Side-chain choices for a minibinder against a molybdenum-pterin binding domain

How does a small helical protein cover a surface where greasy side chains lie among charges and exposed backbone? It has to fit the nonpolar parts closely while compensating any polar group that it cuts off from water. That is the problem posed by our target, a molybdenum-pterin binding domain protein from Pseudomonadota.

Target sequence: MKVSARNVLEGTVSALKEGAVNAEVDVTLGGGDKLVAVVTLESARSLGLAAGKKVVAVIKAPWVLLAADDGNGCRLSARNVLAGTIESIEVGTVNVEVILTLPGGARIVSVVTKEAAAELGLRPGASASAVIKASSVILGVPA

Starting binder, 89 residues: SDAEAEILLRLVRSMSREQLQAILLKFVDAALENGHEGYSREELEEMKASYSAGEIDGAKARENARELAEDIFGDEEVAEEFVDELVSR

Here is the predicted structure of the unmutated complex.
Amino acid sequence: MKVSARNVLEGTVSALKEGAVNAEVDVTLGGGDKLVAVVTLESARSLGLAAGKKVVAVIKAPWVLLAADDGNGCRLSARNVLAGTIESIEVGTVNVEVILTLPGGARIVSVVTKEAAAELGLRPGASASAVIKASSVILGVPA
Amino acid sequence: SDAEAEILLRLVRSMSREQLQAILLKFVDAALENGHEGYSREELEEMKASYSAGEIDGAKARENARELAEDIFGDEEVAEEFVDELVSR
């Protein structure tokens, strides 16, 4: 059966900003969708991250939060608020797997509790945003 | 998918010990913040100290790291490779 609950997203570094102990990495995915990651300076340098570098972003599905686009005006500390359309929902025993499609075509998998899914009113075709902390994005360069 | 698992294997094989440790620490930090069904807070704090110190040479520490890697990457083969790379350094 089934897909493991994680996201493997191929992209290219579009910008890199080094801070004191971390680097902020802008990644552009294949269809133009954008993602921000924060990695240690050591990792950024050892991976050779720079504009133009091909990378893979990995995000565990439960680390992708979902927000309904209902306009509550909540302030979020997450650098990635990725608006999209719910493509599918699969209800398990205690969790719900949601696939969200972004404007550029990237597909994001989120795993939320049944209670959260019911509270948000999630259904195929509805709008929702994926909320991902930049520090929760794993970046690497495949060998 | 099989294609995604192959990408993950190649990714893990290219990582330094420090990068592999950082991945484990990202998981532990997220679990400490949000809670985790499989580990108590005390266990997570011990794992954080162990991974921060680079102490992954005991059988229990390796099994914990394997379980975390499997949870993170969702693939048993990738998790085995992760631990193999981590301890071979």

All structures and binding outcomes here are computed predictions, and none comes from an assay. Every substitution is in the binder, and each mutant is built on and compared with the best design so far.

1. What happens if we change Glu4 to Tyr in helix 1 and Lys26 to Arg in helix 2? Result: The pair is expected to hurt badly. In the starting design, Glu4 rests on target Val8, and Lys26 hydrogen-bonds to the backbone of target Val38 and Ser135. The mutant cannot be placed reliably on the target. Both replacements are bulkier, but we cannot tell which is responsible.

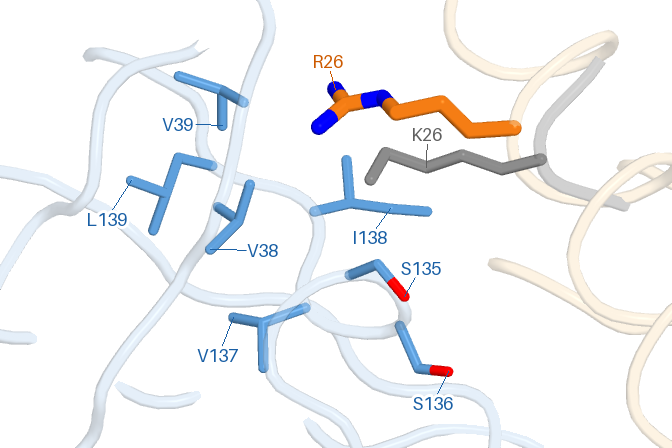
Lys26 to Arg near target Val38, Ser135 and Ile138, with the old side chain gray, the new one orange and target residues blue. The close-ups each come from a single predicted structure, whose polar contacts are dashed; only those that persist from model to model count as bonds in the text.

2. How does Leu11 to Phe fare in helix 1? Result: Predicted binding suffers greatly. Leucine lies against target Gly140, Val141 and Pro142, whereas phenylalanine yields no dependable model of the complex. Both are hydrophobic, so the likely difficulty is fitting a broad, rigid ring into the space leucine fills.

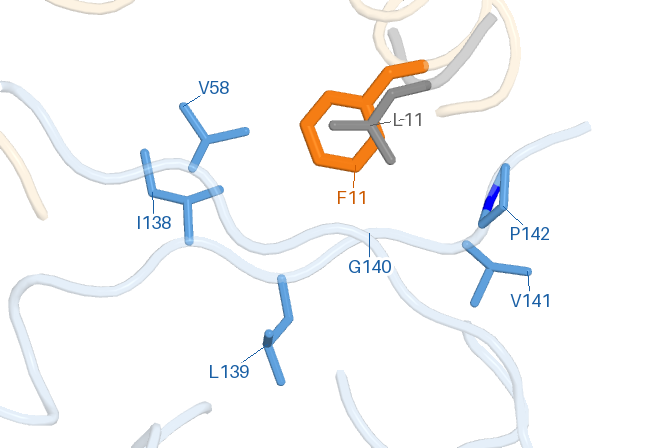
Leu11 to Phe beside target Gly140, Val141 and Pro142.

3. What about Arg10 to Phe in helix 1, together with Phe27 to Gln in helix 2? Result: This combination is expected to hurt severely. Arg10 hydrogen-bonds to the backbone of target Ala143, and Phe27 leans on target Lys60 and Trp63. The mutant's placement is uncertain. Losing a hydrogen-bonding side chain could matter, as could making a nonpolar contact polar.

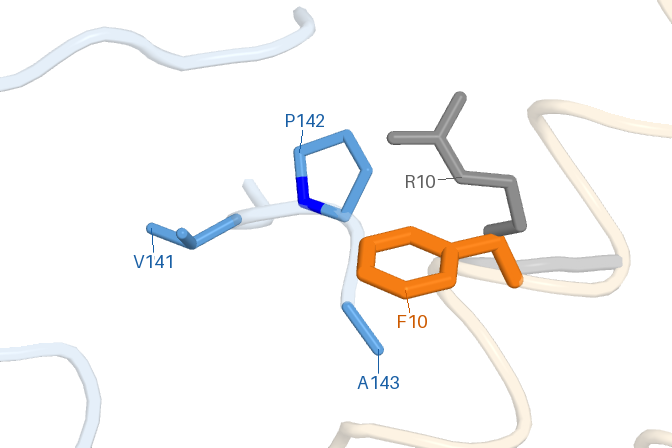
Arg10 to Phe, overlaid on the earlier design's pose, near target Val141, Pro142 and Ala143.

4. What does Gln19 to Val do in helix 2? Result: It is expected to hurt. Glutamine hydrogen-bonds to target Ser46 and touches target Leu47, both in a helix. Valine is shorter and has no amide, so it probably cannot do both jobs, although there is no trustworthy bound structure to confirm this.

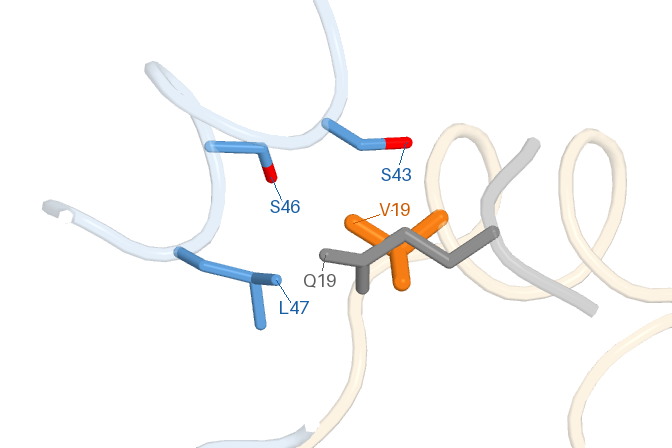
Gln19 to Val near target Ser43, Ser46 and Leu47.

5. Suppose we combine Glu4 to Thr with Gln19 to Glu? Result: Together they are expected to hurt. The original residues meet target Val8, Ser46 and Leu47, but the new contacts cannot be assigned with confidence. Threonine has less reach, while glutamate keeps glutamine's shape but adds a charge and gives up the hydrogen-bond donor. Either could contribute.

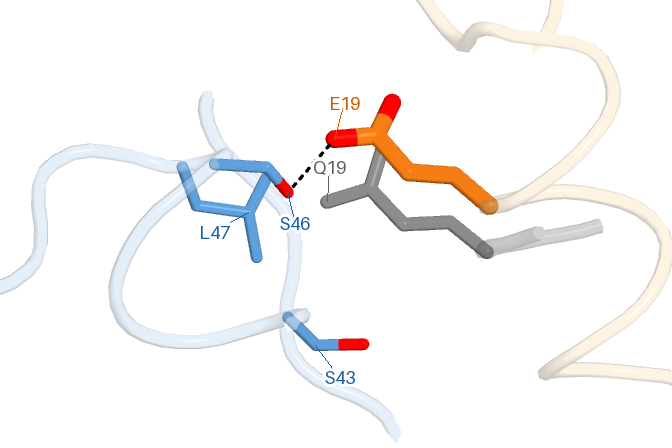
Gln19 to Glu near target Ser43, Ser46 and Leu47.

6. What follows from Ser14 to Ala in helix 1 and Ile23 to Met in helix 2? Result: The pair is expected to help, and both are carried forward. Ala14 gives up serine's hydrogen bond to the backbone of target Val141 but stays against target Ala143. Met23, like isoleucine, contacts target Ile138. The binder shifts, bringing its Ile7 onto target Glu10 and its Phe27 onto target Ile138, while its Phe73 leaves target Val58. This reseating may explain the gain, which neither substitution can claim alone.

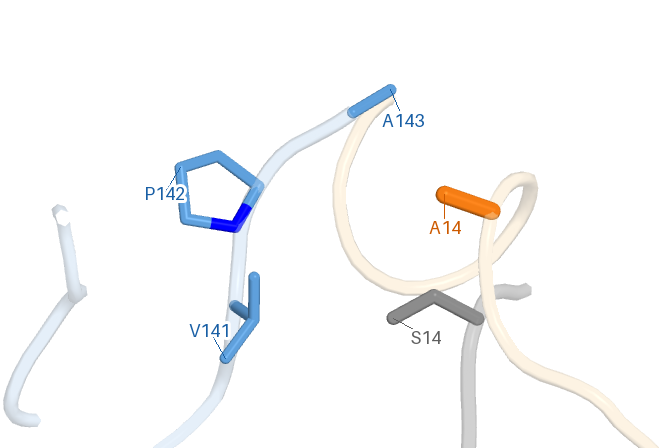
Ser14 to Ala beside target Val141, Pro142 and Ala143.

7. What is the effect of Glu70 to Leu in helix 4? Result: Predicted binding is essentially unchanged, and Glu70 stays. Neither side chain makes a lasting contact with the target, which probably explains why removing the charge matters so little.

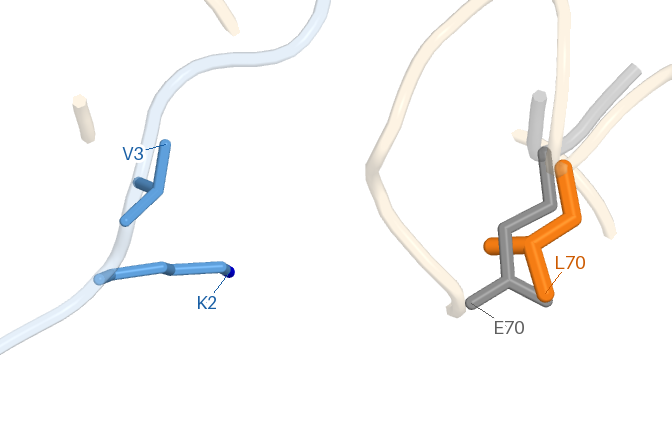
Glu70 to Leu, shown with target Lys2 and Val3.

8. And Glu33 to Met, in helix 2? Result: This substitution is expected to hurt. Glu33 forms a salt bridge with target Lys133 and a hydrogen bond with target Ser135. Methionine only grazes target Ser135 and Ser136, and binder Asn34 loses its hydrogen bond to that Ser136. Unlike Glu70, this glutamate has polar partners, which a nonpolar chain apparently serves poorly.

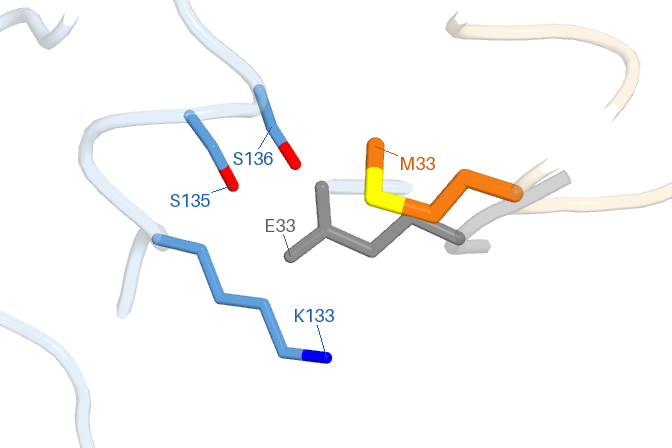
Glu33 to Met near target Lys133, Ser135 and Ser136.

9. How do Gln19 to Tyr and the loop substitution Gly74 to Gln fare together? Result: They are expected to hurt a great deal. Gln19 now hydrogen-bonds to the backbone of target Ser46, while Gly74 just brushes target Val3, Ser4 and Arg6. No convincing complex emerges for the mutant. The ring may crowd the target helix, or the loop may need glycine's flexibility.

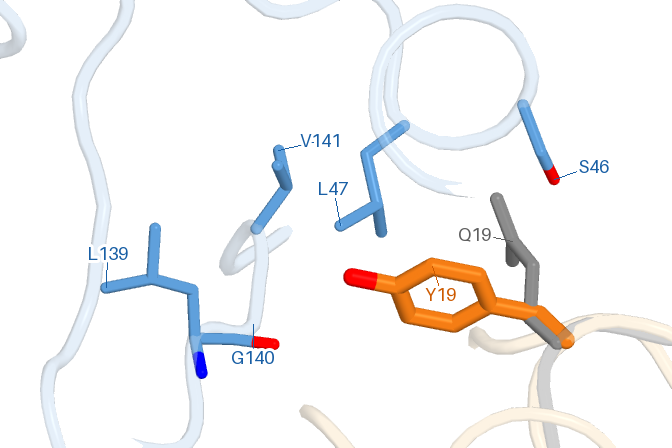
Gln19 to Tyr, overlaid on the earlier design's pose, near target Ser46, Leu47 and Val141.

10. What if we change Phe27 to Ile? Result: This is expected to help greatly, and the mutant becomes the best design so far. Both side chains contact Ile138 on a target strand, and binder Met15 gains a contact with target Val141. A smaller, branched hydrophobe may let helix 2 settle better, though these modest contact changes do not fully explain so large a gain.

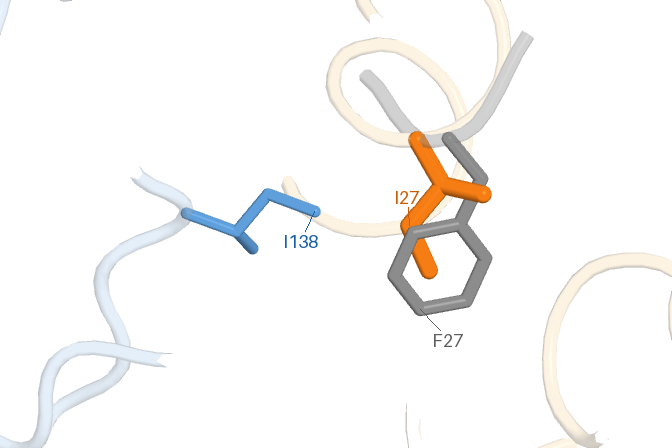
Phe27 to Ile beside target Ile138.

11. What does Leu11 to His do? Result: It is expected to hurt sharply. Leucine spans target Val56, Gly140, Val141 and Pro142. Histidine gains a hydrogen bond to target Glu10 but lets go of target Gly140 and Val141, and binder Ile7 and Ile72 also lose nonpolar contacts. New polar links, including a salt bridge from binder Arg10 to target Glu10, do not compensate. Taken with phenylalanine, this suggests that the site prefers an aliphatic chain to a ring.

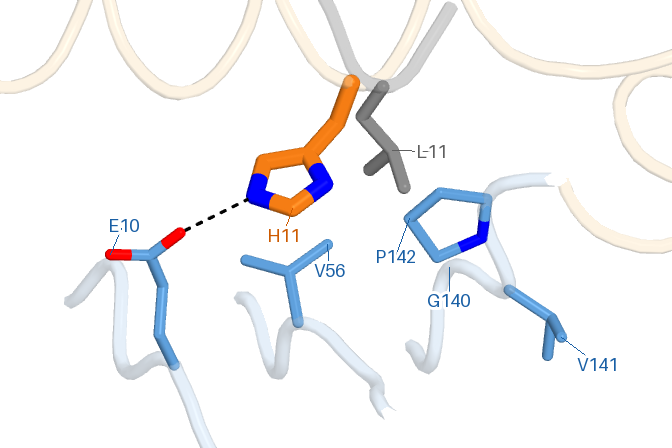
Leu11 to His among target Glu10, Val56, Gly140, Val141 and Pro142.

12. What comes of Ser1 to Thr at the binder's tip, with Ile72 to Ala in helix 4? Result: A large loss in binding is predicted. Ser1 scarcely reaches target Arg6, whereas Ile72 sits against target Trp63 and Ile138. The mutant has no reliable bound arrangement. Trimming the isoleucine is the more plausible cause, though it is not tested alone.

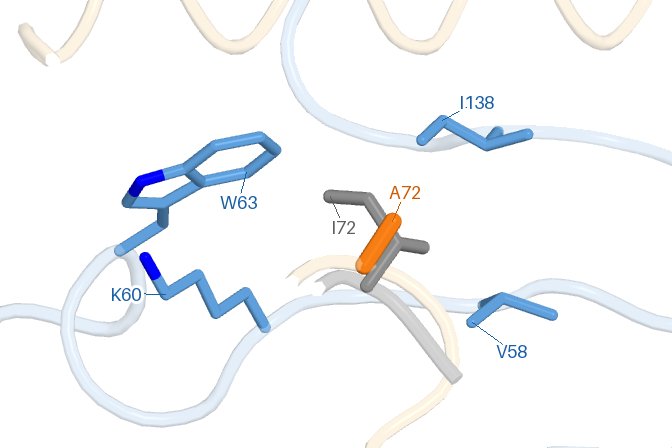
Ile72 to Ala, overlaid on the earlier design's pose, near target Val58, Lys60, Trp63 and Ile138.

13. How does Gln19 to Ile compare? Result: Isoleucine is expected to hurt badly. It touches target Ser46 and Leu47 but cannot make glutamine's hydrogen bond to the backbone there. Binder Ala14 and Met15 also lose contact with target Pro142 and Val141, respectively. As with valine, a nonpolar chain branching near the backbone seems a poor replacement for a slender amide.

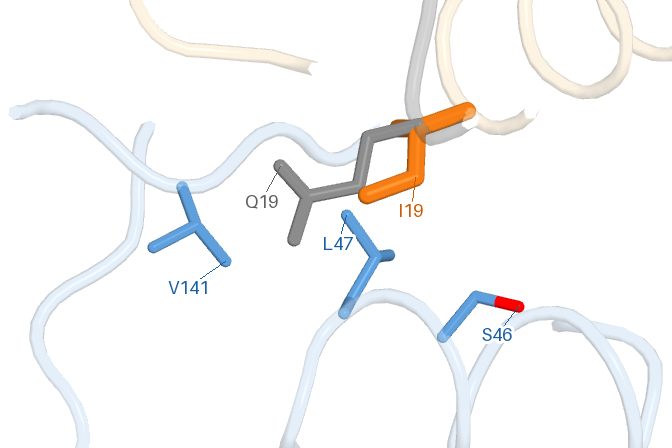
Gln19 to Ile beside target Ser46, Leu47 and Val141.

14. What should we expect from Leu8 to Asp in helix 1? Result: Predicted binding falls steeply. Leucine covers Val8 on a target strand, and with aspartate the binder finds no well-defined position. A carboxylate there would presumably shed water without gaining a polar partner from the valine side chain.

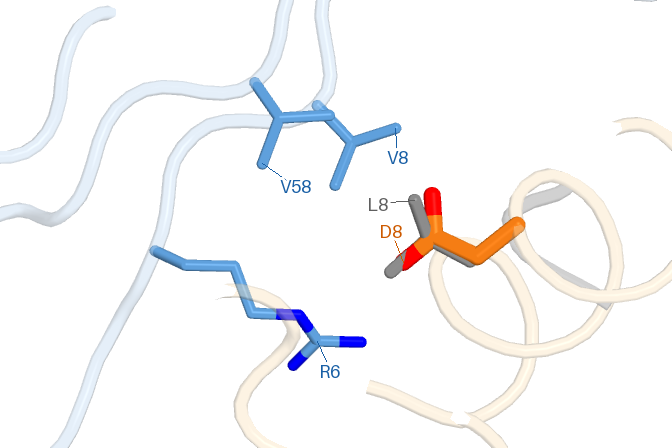
Leu8 to Asp, overlaid on the earlier design's pose, near target Arg6, Val8 and Val58.

15. What about Ala5 to Val in helix 1, with Ala30 to Ile in helix 2? Result: The pair is expected to hurt greatly. Position 5 only skims target Arg6 in either form. Ile30 keeps alanine's contact with target Trp63 and adds target Ser136 and Ile138, but binder Ala14 and Met15 lose contacts along target Gly140 to Pro142. Added bulk may pry open another part of the interface, although the two substitutions cannot be separated.

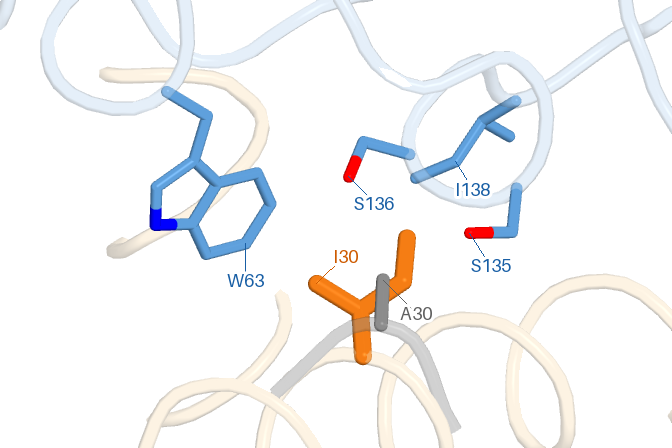
Ala30 to Ile near target Trp63, Ser136 and Ile138.

16. How does helix 1 respond to Ile7 to Tyr? Result: The substitution is expected to make little difference, so Ile7 stays. Tyrosine keeps the contacts with target Val8, Glu10 and Val56 and adds a hydrogen bond to that Glu10. Elsewhere, binder Ala22 gains target Leu47 while binder Met23 loses target Ile138, among other exchanges that appear to cancel.

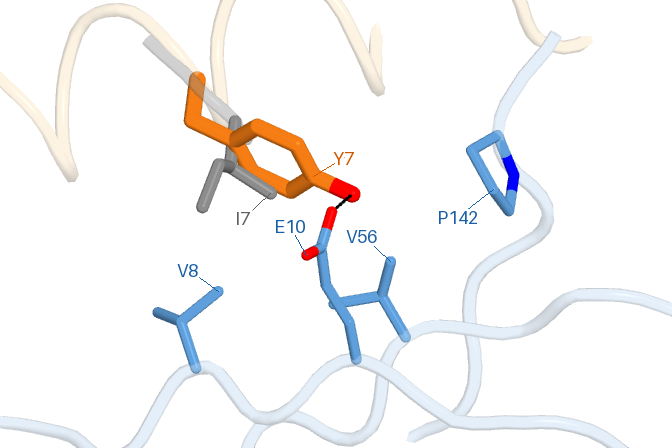
Ile7 to Tyr among target Val8, Glu10, Val56 and Pro142.

17. What happens with Gln19 to Arg? Result: Arginine is expected to hurt severely. The backbone hydrogen bond moves from target Ser46 to target Leu47, and the longer chain reaches target Val141, which binder Met15 no longer touches. Its positive charge also lands near target Lys53. Repulsion and the displaced packing probably outweigh the new contacts.

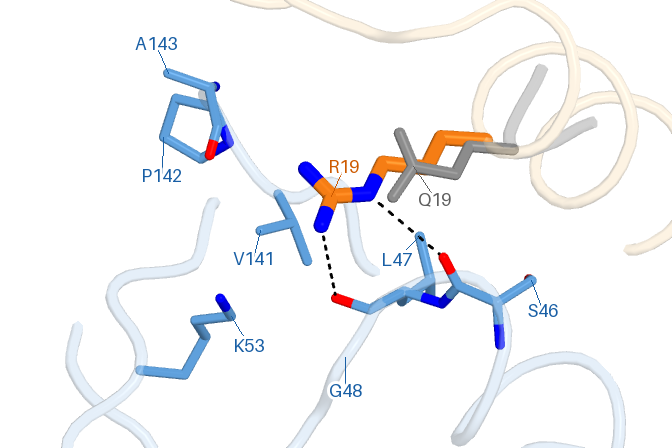
Gln19 to Arg near target Ser46, Leu47, Lys53 and Val141.

18. What does Ala22 to Asn change in helix 2? Result: It is expected neither to help nor to hurt, and Ala22 is retained. Alanine makes only glancing contact with target Ser43 and Ser46. Asparagine does much the same, also brushing target Glu42, and its amide seems to find no steady partner.

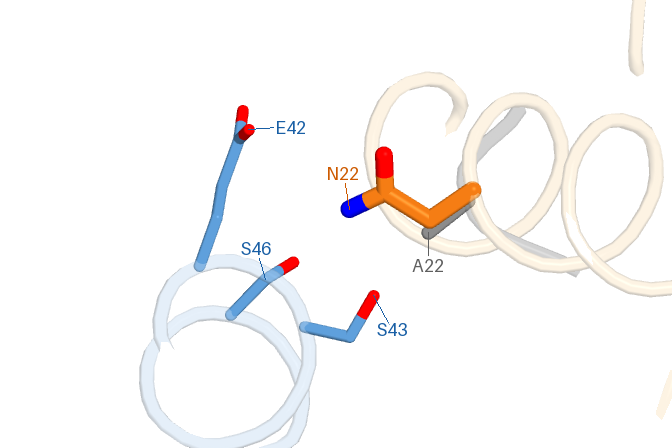
Ala22 to Asn near target Glu42, Ser43 and Ser46.

19. What if we change Lys26 to Gln? Result: This is expected to help greatly, and it is kept. Lysine hydrogen-bonds to the backbone of target Val38 and Ser135. Glutamine instead bonds to the backbone of target Leu139 and nestles among target strand residues Val39, Ile138 and Leu139. Binder Ala22 and Met23 gain contacts with target Leu47 and Gly140, respectively, and binder Glu18 hydrogen-bonds to target Ser46 as binder Gln19 loses its bond there. A neutral amide is probably cheaper to bury here than a charge, and its shorter chain may let the helix sit closer.

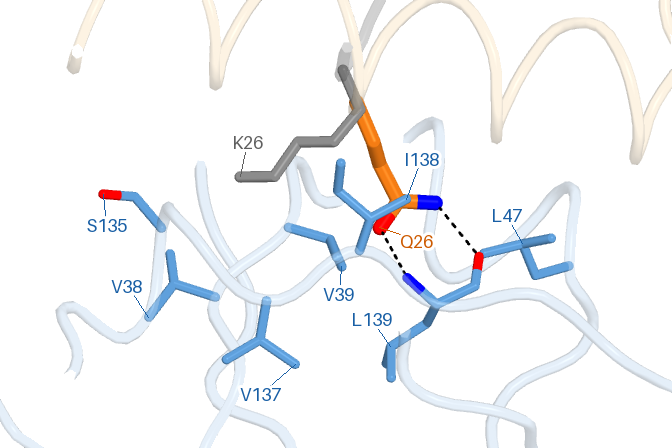
Lys26 to Gln among target Val38, Val39, Ser135, Ile138 and Leu139.

The best design overall carries Ser14 to Ala, Ile23 to Met, Lys26 to Gln and Phe27 to Ile. Its interface is modelled with confidence, and it is predicted to bind far better than the start.

Its sequence: SDAEAEILLRLVRAMSREQLQAMLLQIVDAALENGHEGYSREELEEMKASYSAGEIDGAKARENARELAEDIFGDEEVAEEFVDELVSR

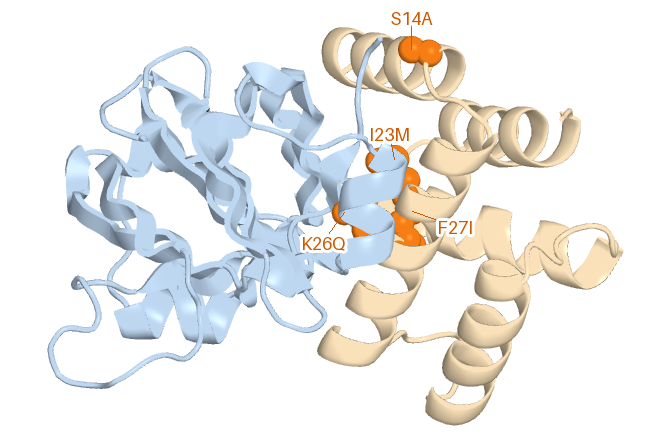
The whole final complex, with the target pale blue, the binder pale orange and side chains that differ from the start as orange spheres.

So what does this target want? The predictions favor aliphatic side chains over its strands and the adjoining loop. In helix 1, binder Leu8 covers target Val8, and binder Leu11 fits against target Val56 and Gly140 to Pro142. Around target Ile138, they favor Ile over Phe at binder position 27, alongside binder Met23, Ala30 and Ile72, although the evidence for those three, as for binder Ala14, comes from paired substitutions.

Among polar side chains, the predictions favor a neutral Gln26 that reaches target backbone, Glu33 opposite target Lys133, and Gln19 beside target Leu47. Since Gln19 ends up without its hydrogen bond, its shape and neutrality may matter more than that bond. Binder positions 7, 22 and 70 each tolerate the one alternative tried.

The predictions argue against rings at binder position 11, aspartate at 8, branched or positive side chains at 19, and loss of the acid at 33. They also suggest judging any new hydrogen bond by what becomes of the packing around it.